The starting design is a nanobody that lies across a helix and a neighboring strand of its target, a nucleotidyltransferase-like protein from Bacteroidia.

Target: MVDDAKIESIIQSIIREFKTVGVDKVILFGSWAKGNASENSDIDLIVVAPKDDISSGFREKMNLYLRYNQHIKAFKAEVPIDLIVYTRAGFKKLLEMDSLFVRDILKTGKVLYEANNQGVA

Starting nanobody: QVKLQQSGGGLVQPGGSLRLSCAASESFSGIQIMGWYRQAPGNQRELVATIYSDGMTDYADSVKGRFTISRDNAKNTVYLQMNNLEPGDTAVYYCNLNVFSVRGPTLHYWGQGTQVTVSS

A model of the two together, with the target as the first chain:
């Protein structure tokens, strides 16, 4: 049985870790964002790192992933978590693509945290 | 329409104290993460303090030991107690509310901003 409150508490803890690290954005996507998650569903997360250049090689992308994954390893013992990390430029490029993945993020993704959000009422 | 109404702020001398308040016009179920940001002219907005639904708090290094974030859940209000103010604390301060639940909406709100000026 999935305990929604437990998942929400884990997500809050993840947000806290990433806010402390200093990321630009955290996005929940996949089944939890769609509201149809089950007991075995991954928590699917995108993190936008505060880095302006595009990571173009496998090594650069892996190093970026490892840098941020270390902050959530403890939570992976409690629940399956998928993490994808983009730079600012990489995320902008992602959003310009017309793919099923991008359509899913735009349609059902939930922005859990965004750093430099200009306050407009 | 949900609004975050800020109050407090003003002009103080170095070493002085101020208390900022930020009241939400509604309460929310799920996780509520509230915080304070500040922005000085010519600078990016920076995180100052955060309070989480479970009561955990985090502070920017520049304000640790001088600022205290707290919350009154009955009033849907978050506070920032600012002690031993320095000229470098001069900025417009914005409160922020982030709400999420796994079965409901994810919501983000900003207050209107309040000026804090520390000058001799």
């Amino acid at each position: 049985m999935v305990d929604d409150a437990k998942i929400e508490s884990i997500i809050q803890s993840i947000i806290r870790e990433f806010k402390t690290v200093g990321v630009d954005k955290v996005i929940l996507f996949g089944s939890w964002a769609k509201g149809n998650a089950s007991e075995n569903s991954d928590i699917d997360l995108i993190v936008v790192a505060p880095k302006d250049d595009i990571s173009s090689g496998f090594r650069e992308k892996m190093n970026l992933y490892l840098r941020y994954n270390q902050h959530i390893k403890a939570f992976k013992a409690e629940v399956p978590i998928d993490l994808i990390v983009y730079t600012r430029a990489g995320f902008k490029k992602l959003l310009e693509m017309d793919s099923l993945f991008v359509r899913d993020i735009l349609k059902t993704g939930k922005v859990l945290y965004e750093a430099n959000n200009q306050g407009v009422a | 329409q949900v609004k975050l109404q800020q109050s407090g702020g003003g002009l103080v001398q170095p070493g002085g104290s101020l208390r900022l308040s930020c009241a939400a016009s509604e309460s929310f179920s799920g996780i509520q993460i509230m915080g304070w940001y500040r922005q000085a002219p010519g600078n990016q907005r920076e995180l100052v303090a955060t309070i989480y639904s479970d009561g955990m708090t985090d502070y920017a290094d520049s304000v640790k030991g001088r600022f205290t974030i707290s919350r009154d859940n009955a009033k849907n209000t978050v506070y920032l107690q600012m002690n031993n103010l320095e000229p470098g604390d001069t900025a417009v301060y914005y409160c922020n509310l982030n709400v999420f639940s796994v079965r409901g909406p994810t919501l983000h709100y900003w207050g209107q901003g309040t000026q804090v000026t520390v000058s001799s």

Numbering runs sequentially along each chain, not by an antibody scheme. The binder's CDR1 and CDR2 loops rest on the target helix that carries Glu8, Gln12 and Arg16. CDR3 reaches from the target's Asp4 to the strand bearing Lys110 and Leu112. All structures and binding effects described here come from computation, not experiment.

Each mutant is built from the working design, the best so far, and compared with it. Changed residues always belong to the binder, and the residues they contact belong to the target.

## Mutant 1: Tyr52Phe + Phe100Leu

Tyr52 in CDR2 rests against Gln12 and Arg16, while Phe100 in CDR3 covers Glu8, Ile11 and Leu112. The pair brings a large predicted loss. No reliable binding arrangement emerges, so the effects of removing a hydroxyl and a ring cannot be separated.

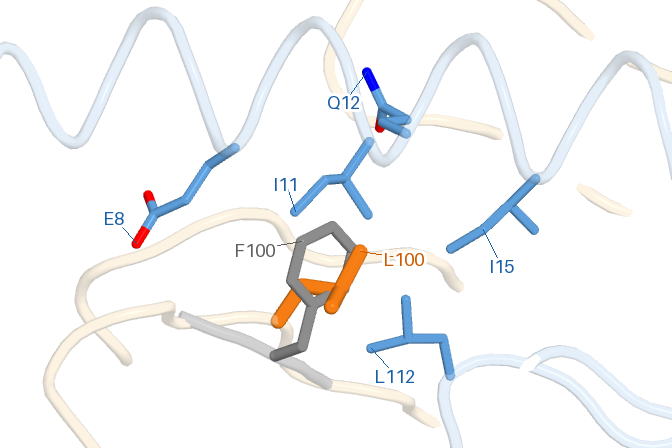
Phe100Leu near the target's Glu8, Ile11 and Leu112, with the old side chain gray, the new one orange and target residues blue. Dashes in these pictures mark polar contacts in a single prediction; the description keeps to bonds found in a majority of the models.

## Mutant 2: Arg103Val

Arg103 in CDR3 forms a salt bridge with Asp4 and a hydrogen bond to the backbone of Gly35. The change is predicted to be strongly deleterious. Valine only grazes Asp4, probably because it lacks both the reach and the positive charge that suit this acidic spot.

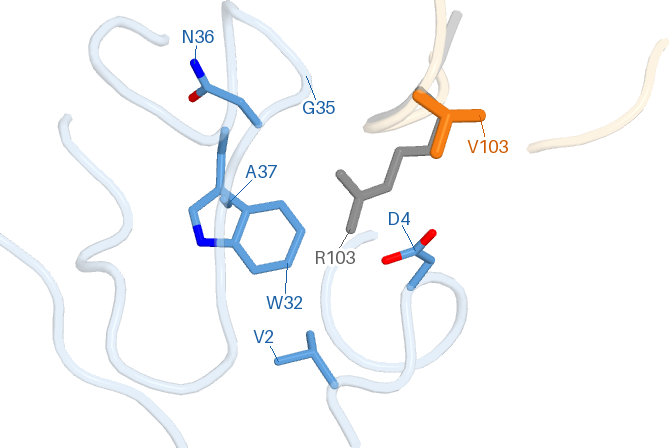
Arg103Val with the target's Asp4, Trp32 and Gly35.

## Mutant 3: Tyr52Phe

Here Tyr52, which lies against Gln12 and Arg16, loses its hydroxyl with no accompanying change. The mutant ranks worse. Phenylalanine touches the same residues, so the contacts leave the loss unexplained. The larger drop in mutant 1 suggests that Phe100Leu adds a cost there.

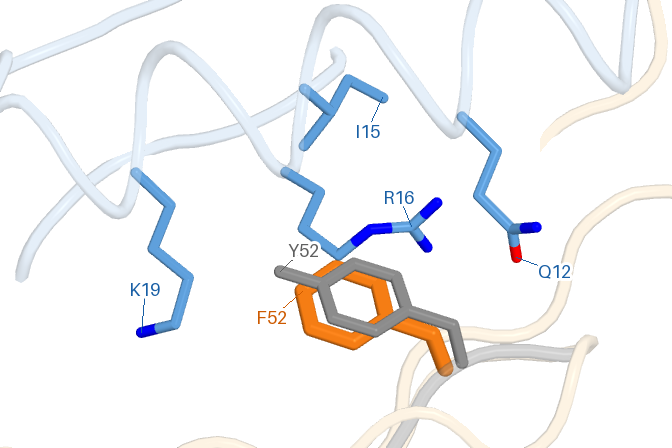
Tyr52Phe beside the target's Gln12 and Arg16.

## Mutant 4: Val102Pro + His108Asn

In CDR3, Val102 nestles against Asp4, Glu8 and Trp32, and its backbone hydrogen-bonds to Glu8. His108 touches Leu112 and bonds to the backbone of Val111. This mutant comes out far behind in the prediction, with no dependable placement on the target. Proline has no backbone NH to donate and restricts loop shape, which may matter, but either change could be responsible.

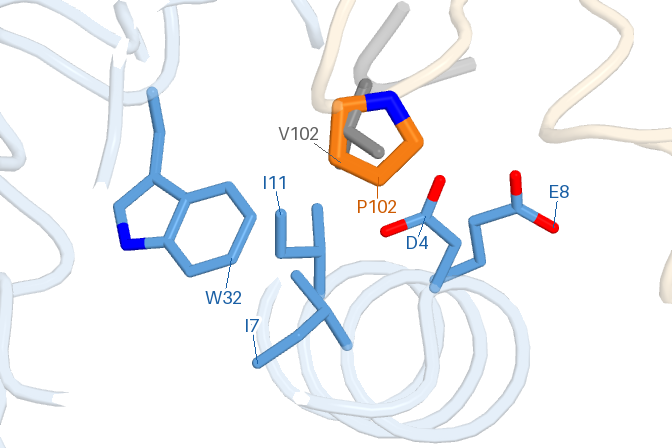
Val102Pro among the target's Asp4, Glu8 and Trp32.

## Mutant 5: Tyr52Ser + Ser101Thr

These changes remove the Tyr52 ring from Gln12 and Arg16 and add a methyl group to Ser101, a CDR3 residue whose backbone bonds to Lys110. Together they are predicted to be very harmful. The complex is too uncertain to read; losing the ring is a plausible but unisolated cause.

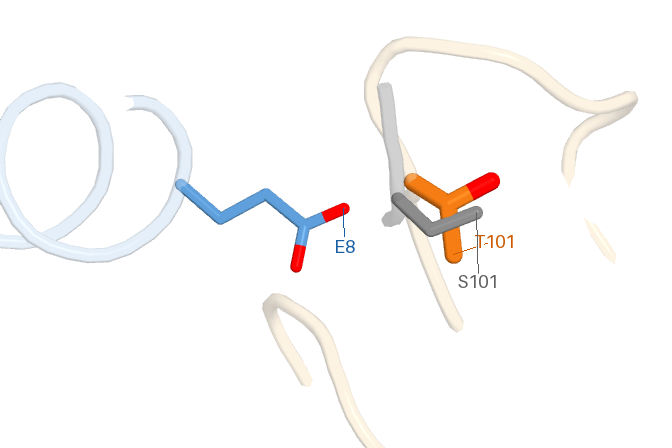
Ser101Thr near the target's Glu8.

## Mutant 6: Ser53Asn + Phe100Ile

Ser53 in CDR2 bonds to Gln12 through its backbone, and Phe100 sits on Glu8, Ile11 and Leu112. The result is a predicted gain, and this becomes the working design.

Asn53 hydrogen-bonds to Gln12, while Ile100 lies against Lys110 and Leu112. An amide is a natural partner for glutamine, and a compact hydrophobic side chain may fit the strand well, though neither change can be credited alone. In this design the binder's Tyr52 rests on the target's Ile15 and bonds to the backbone of Leu112.

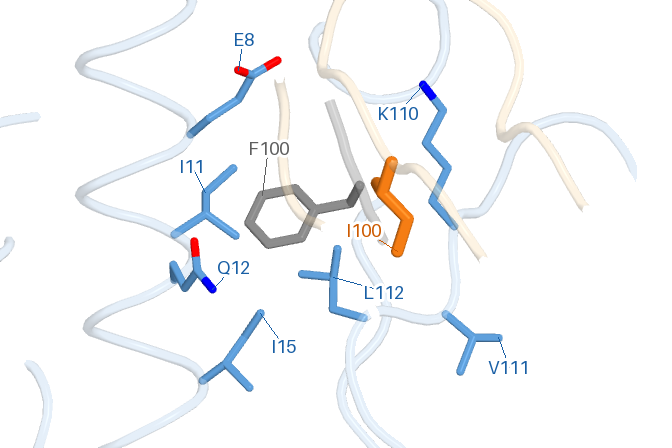
Phe100Ile with the target's Glu8, Ile11, Lys110 and Leu112.

## Mutant 7: Ile31Gln

Ile31 in CDR1 leans on Ile11 and Gln12 of the helix. With glutamine, the design ranks far worse. The new side chain meets Glu8, Ser9 and Gln12, and the nanobody shifts. Its Ile33 and Thr50 gain contacts, but Tyr52 and Asn53 lose their hydrogen bonds. Hydrophobic contact with Ile11 may be what holds the binder in register.

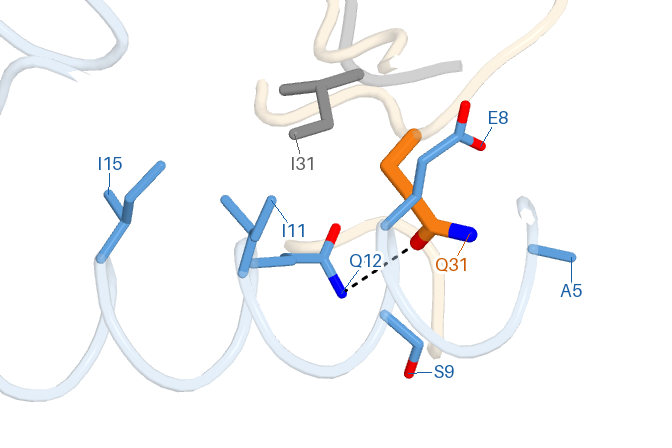
Ile31Gln beside the target's Glu8, Ser9, Ile11 and Gln12.

## Mutant 8: Tyr52His + Arg103Tyr

Tyr52 spans Ile15 and the Leu112 backbone, while Arg103 pairs with Asp4 and bonds to the backbone of Ala37. A large predicted loss follows, and no trustworthy complex is found. Histidine is shorter than tyrosine, and tyrosine cannot form a salt bridge, so both sites may suffer.

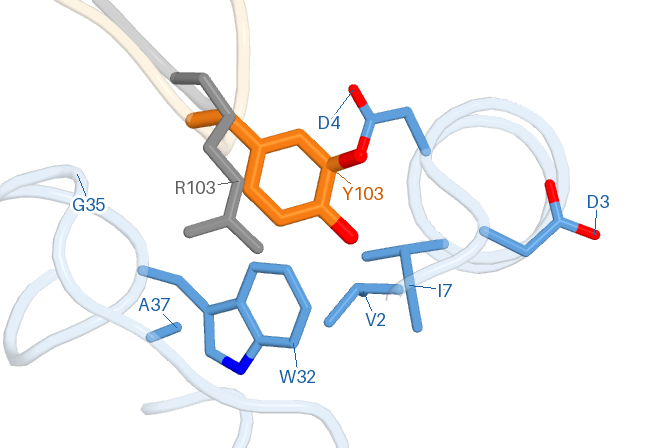
Arg103Tyr near the target's Asp4, Gly35 and Ala37.

## Mutant 9: Ile100Tyr + Gly104Arg

Ile100 contacts Lys110 and Leu112, and Gly104, also in CDR3, makes a backbone hydrogen bond to Lys110. The combination is predicted to be strongly deleterious. Yet Arg104 keeps that bond, and Tyr100 extends its contacts to Glu8, Ile11 and Leu28. Crowding by the ring or positive charge near Lys110 could be at fault; touching more of the target is not enough.

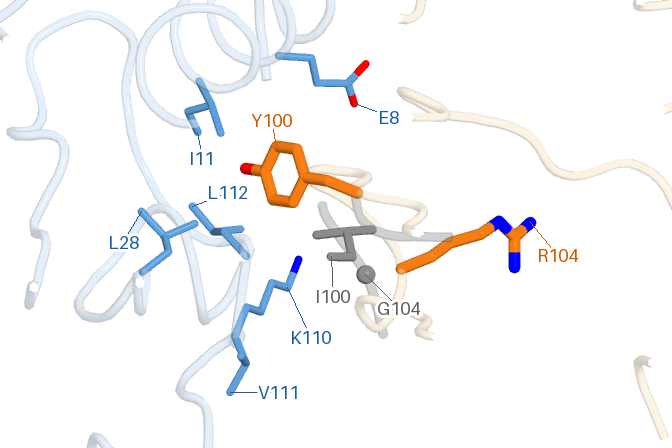
Ile100Tyr + Gly104Arg with the target's Ile11, Leu28, Lys110 and Leu112.

## Mutant 10: Gly55Leu + Thr106His

Gly55 in CDR2 only brushes Arg16, as Thr106 in CDR3 does Lys110. The mutant comes out behind in the prediction. Neither new side chain holds a stable contact. Replacing glycine might strain the loop, but the contacts offer little explanation.

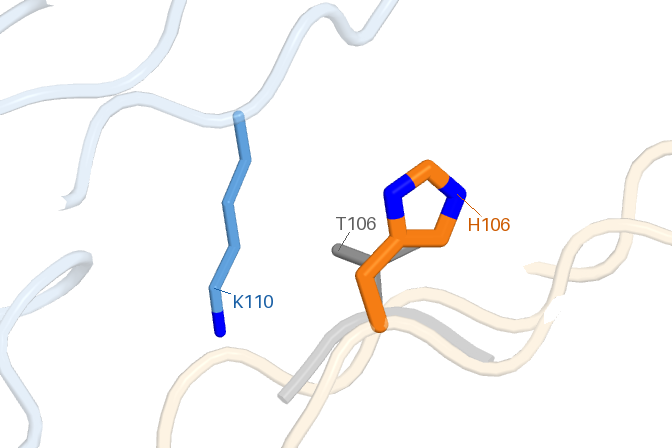
Thr106His near the target's Lys110.

## Mutant 11: Gly104Tyr

Gly104 meets Lys110 through a backbone hydrogen bond. Tyrosine here is predicted to be beneficial and joins the working design. The bond persists and the ring adds no target contact, so the interface does not explain the gain. One possibility is that replacing a flexible glycine steadies CDR3.

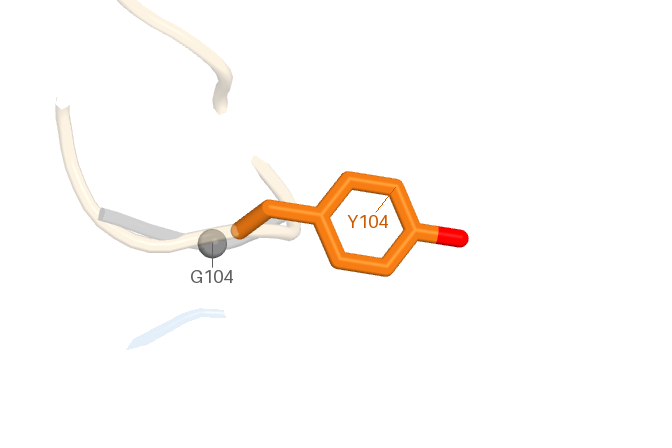
Gly104Tyr, with no target residue close enough to be drawn.

## Mutant 12: Tyr52Trp + Asn53Ser

Tyr52 contacts Ile15 and the Leu112 backbone, and Asn53 bonds to Gln12. Changing both ranks far worse. Trp52 touches Gln12, Ile15 and Tyr113 without the backbone bond, and Ser53 hardly reaches Gln12. The binder's Met56 and Asp58 also let go of the target's Tyr113, so the bulkier ring, the shorter neighbor or both may unseat CDR2.

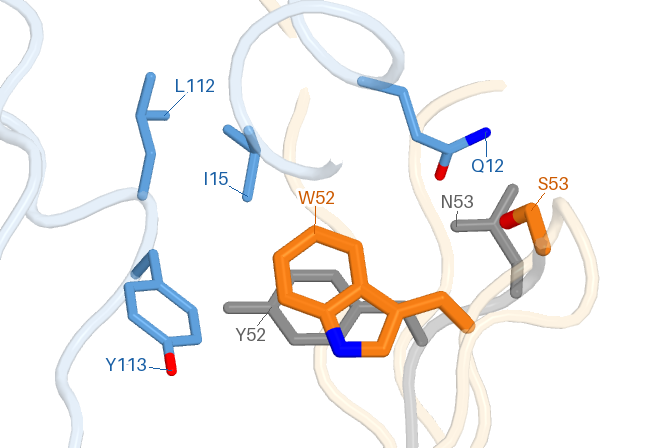
Tyr52Trp + Asn53Ser with the target's Gln12, Ile15, Leu112 and Tyr113.

## Mutant 13: Asn53Phe + Thr57Ser

In CDR2, Asn53 bonds to Gln12, and the backbone of Thr57 bonds to Lys19. The prediction puts this mutant far behind. Ser57 keeps its bond, but Phe53 scarcely touches Gln12, and the binder's Tyr52 leaves the target's Ile15 and Leu112 for Tyr113. Losing the amide seems the likelier cause, although it is not isolated.

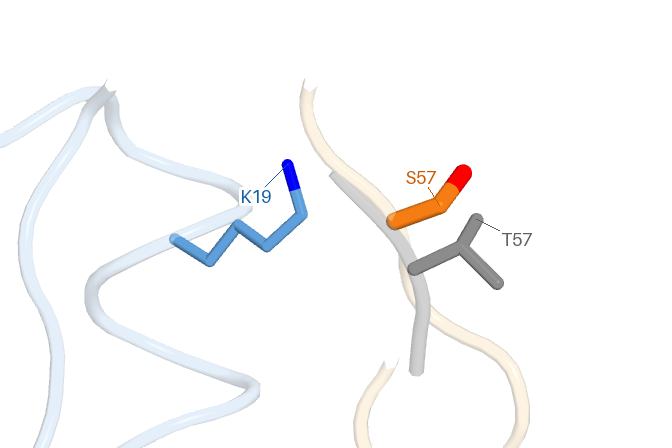
Thr57Ser beside the target's Lys19.

## Mutant 14: Tyr52Asp

Aspartate replaces the tyrosine that links Ile15 to the Leu112 backbone. This is predicted to be very harmful. Asp52 makes only glancing contact with Gln12, and the binder's Met56 and Asp58 again lose the target's Tyr113. A short, charged side chain probably can neither cover Ile15 nor reach the strand.

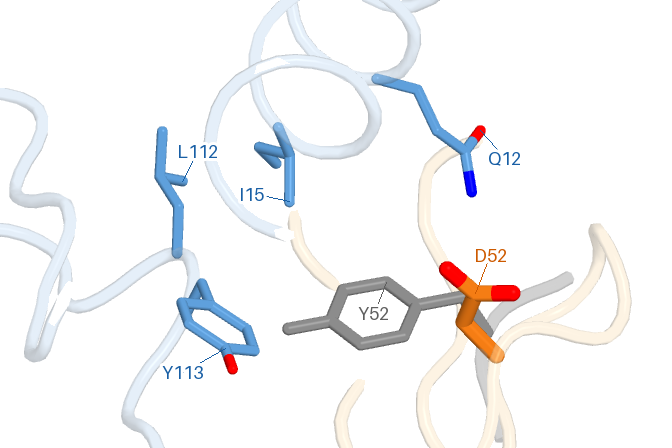
Tyr52Asp among the target's Gln12, Ile15, Leu112 and Tyr113.

## Mutant 15: Ile31Thr

Threonine keeps the branched shape of Ile31, which touches Ile11 and Gln12, but is smaller and polar. The outcome is a large predicted loss. Thr31 retains only Gln12, and the binder shifts, breaking the hydrogen bonds of its Tyr52 and Asn53. As with glutamine, losing Ile11 appears to disturb the wider interface.

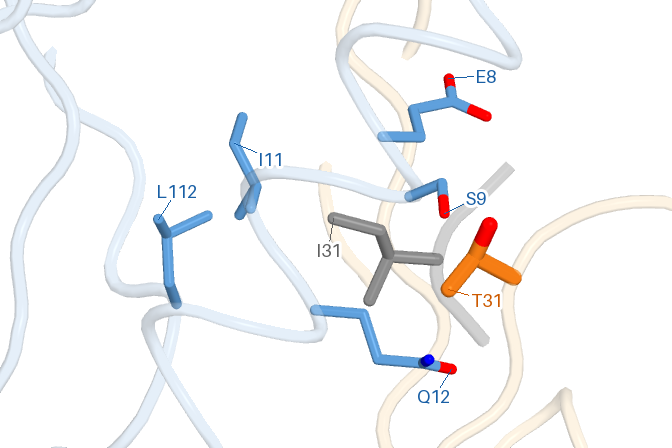
Ile31Thr beside the target's Ile11 and Gln12.

## Mutant 16: Ile31Asp

This change puts a negative charge where Ile31 meets Ile11 and Gln12. It ranks far worse, and the nanobody cannot be placed with confidence. Aspartate is a poor partner for Ile11, consistent with the other polar replacements, and nearby Glu8 may also repel it.

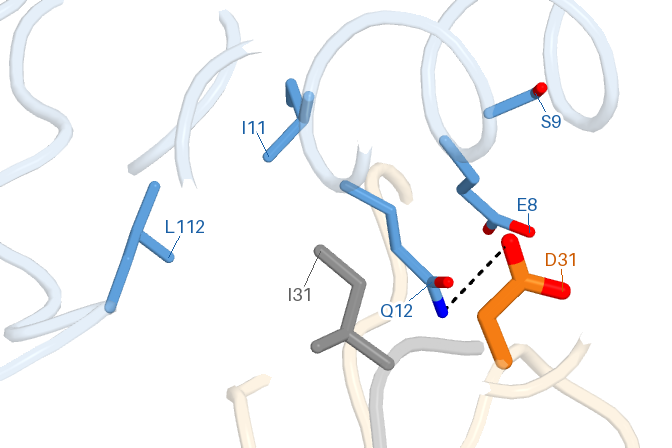
Ile31Asp near the target's Glu8, Ile11 and Gln12.

## Mutant 17: Asp54Tyr

Asp54 in CDR2 touches Gln12 and holds Arg16 through a salt bridge and a backbone hydrogen bond. The change is predicted to be strongly deleterious. Tyr54 rests on both residues and bonds to the Gln12 backbone, but the salt bridge is gone, as is the bond from the binder's Asn53. Ring packing apparently cannot replace the charge pair.

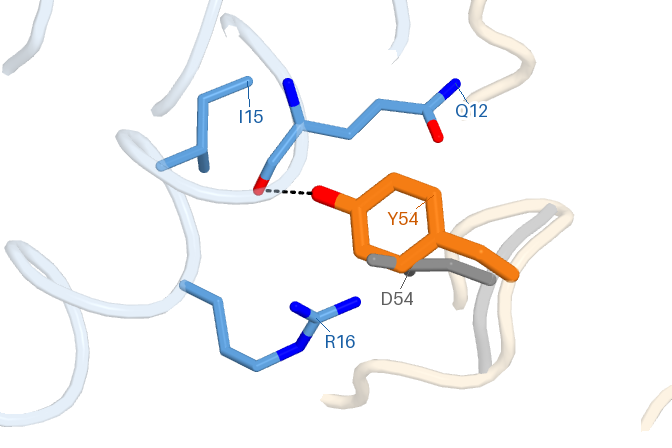
Asp54Tyr with the target's Gln12 and Arg16.

## The final design

The best design is mutant 11, carrying Ser53Asn + Phe100Ile + Gly104Tyr. It ranks far better than the start, and its interface is predicted with confidence.

Final nanobody: QVKLQQSGGGLVQPGGSLRLSCAASESFSGIQIMGWYRQAPGNQRELVATIYNDGMTDYADSVKGRFTISRDNAKNTVYLQMNNLEPGDTAVYYCNLNVISVRYPTLHYWGQGTQVTVSS

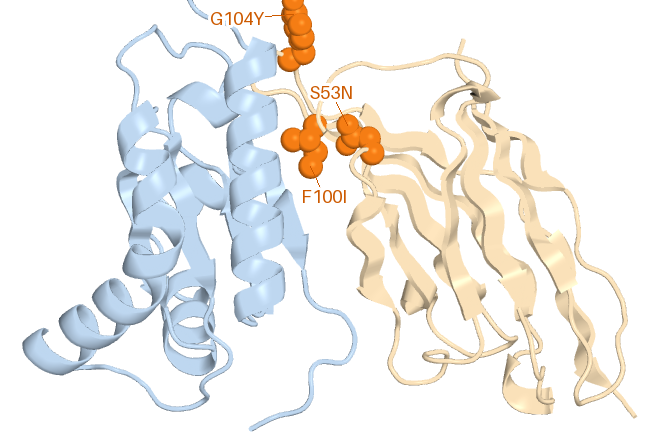
The final complex, with the target pale blue, the binder pale orange and side chains that differ from the start as orange spheres.

## What this target wants

The predictions favor hydrophobic contact along the target helix, flanked by complementary charges. The binder's Ile31 covers the target's Ile11, and its Tyr52 both covers Ile15 and bonds to the Leu112 backbone. Binder position 54 favors an acid opposite the target's Arg16, and position 103 a long, basic side chain opposite Asp4.

Asn53 facing the target's Gln12 and Ile100 against its strand are favored as a pair. Tyrosine beats glycine at binder position 104, for reasons that remain unclear. The modelled interface also includes the binder's Val102 against the target's Trp32, Met56 and Asp58 against Tyr113, and backbone bonds from Ser101 and Tyr104 to Lys110, though the value of these contacts is not tested separately.

The predictions argue against polar residues at binder position 31, against the tested substitutes for Tyr52, and against trading the Asp54 or Arg103 salt bridge for uncharged bulk.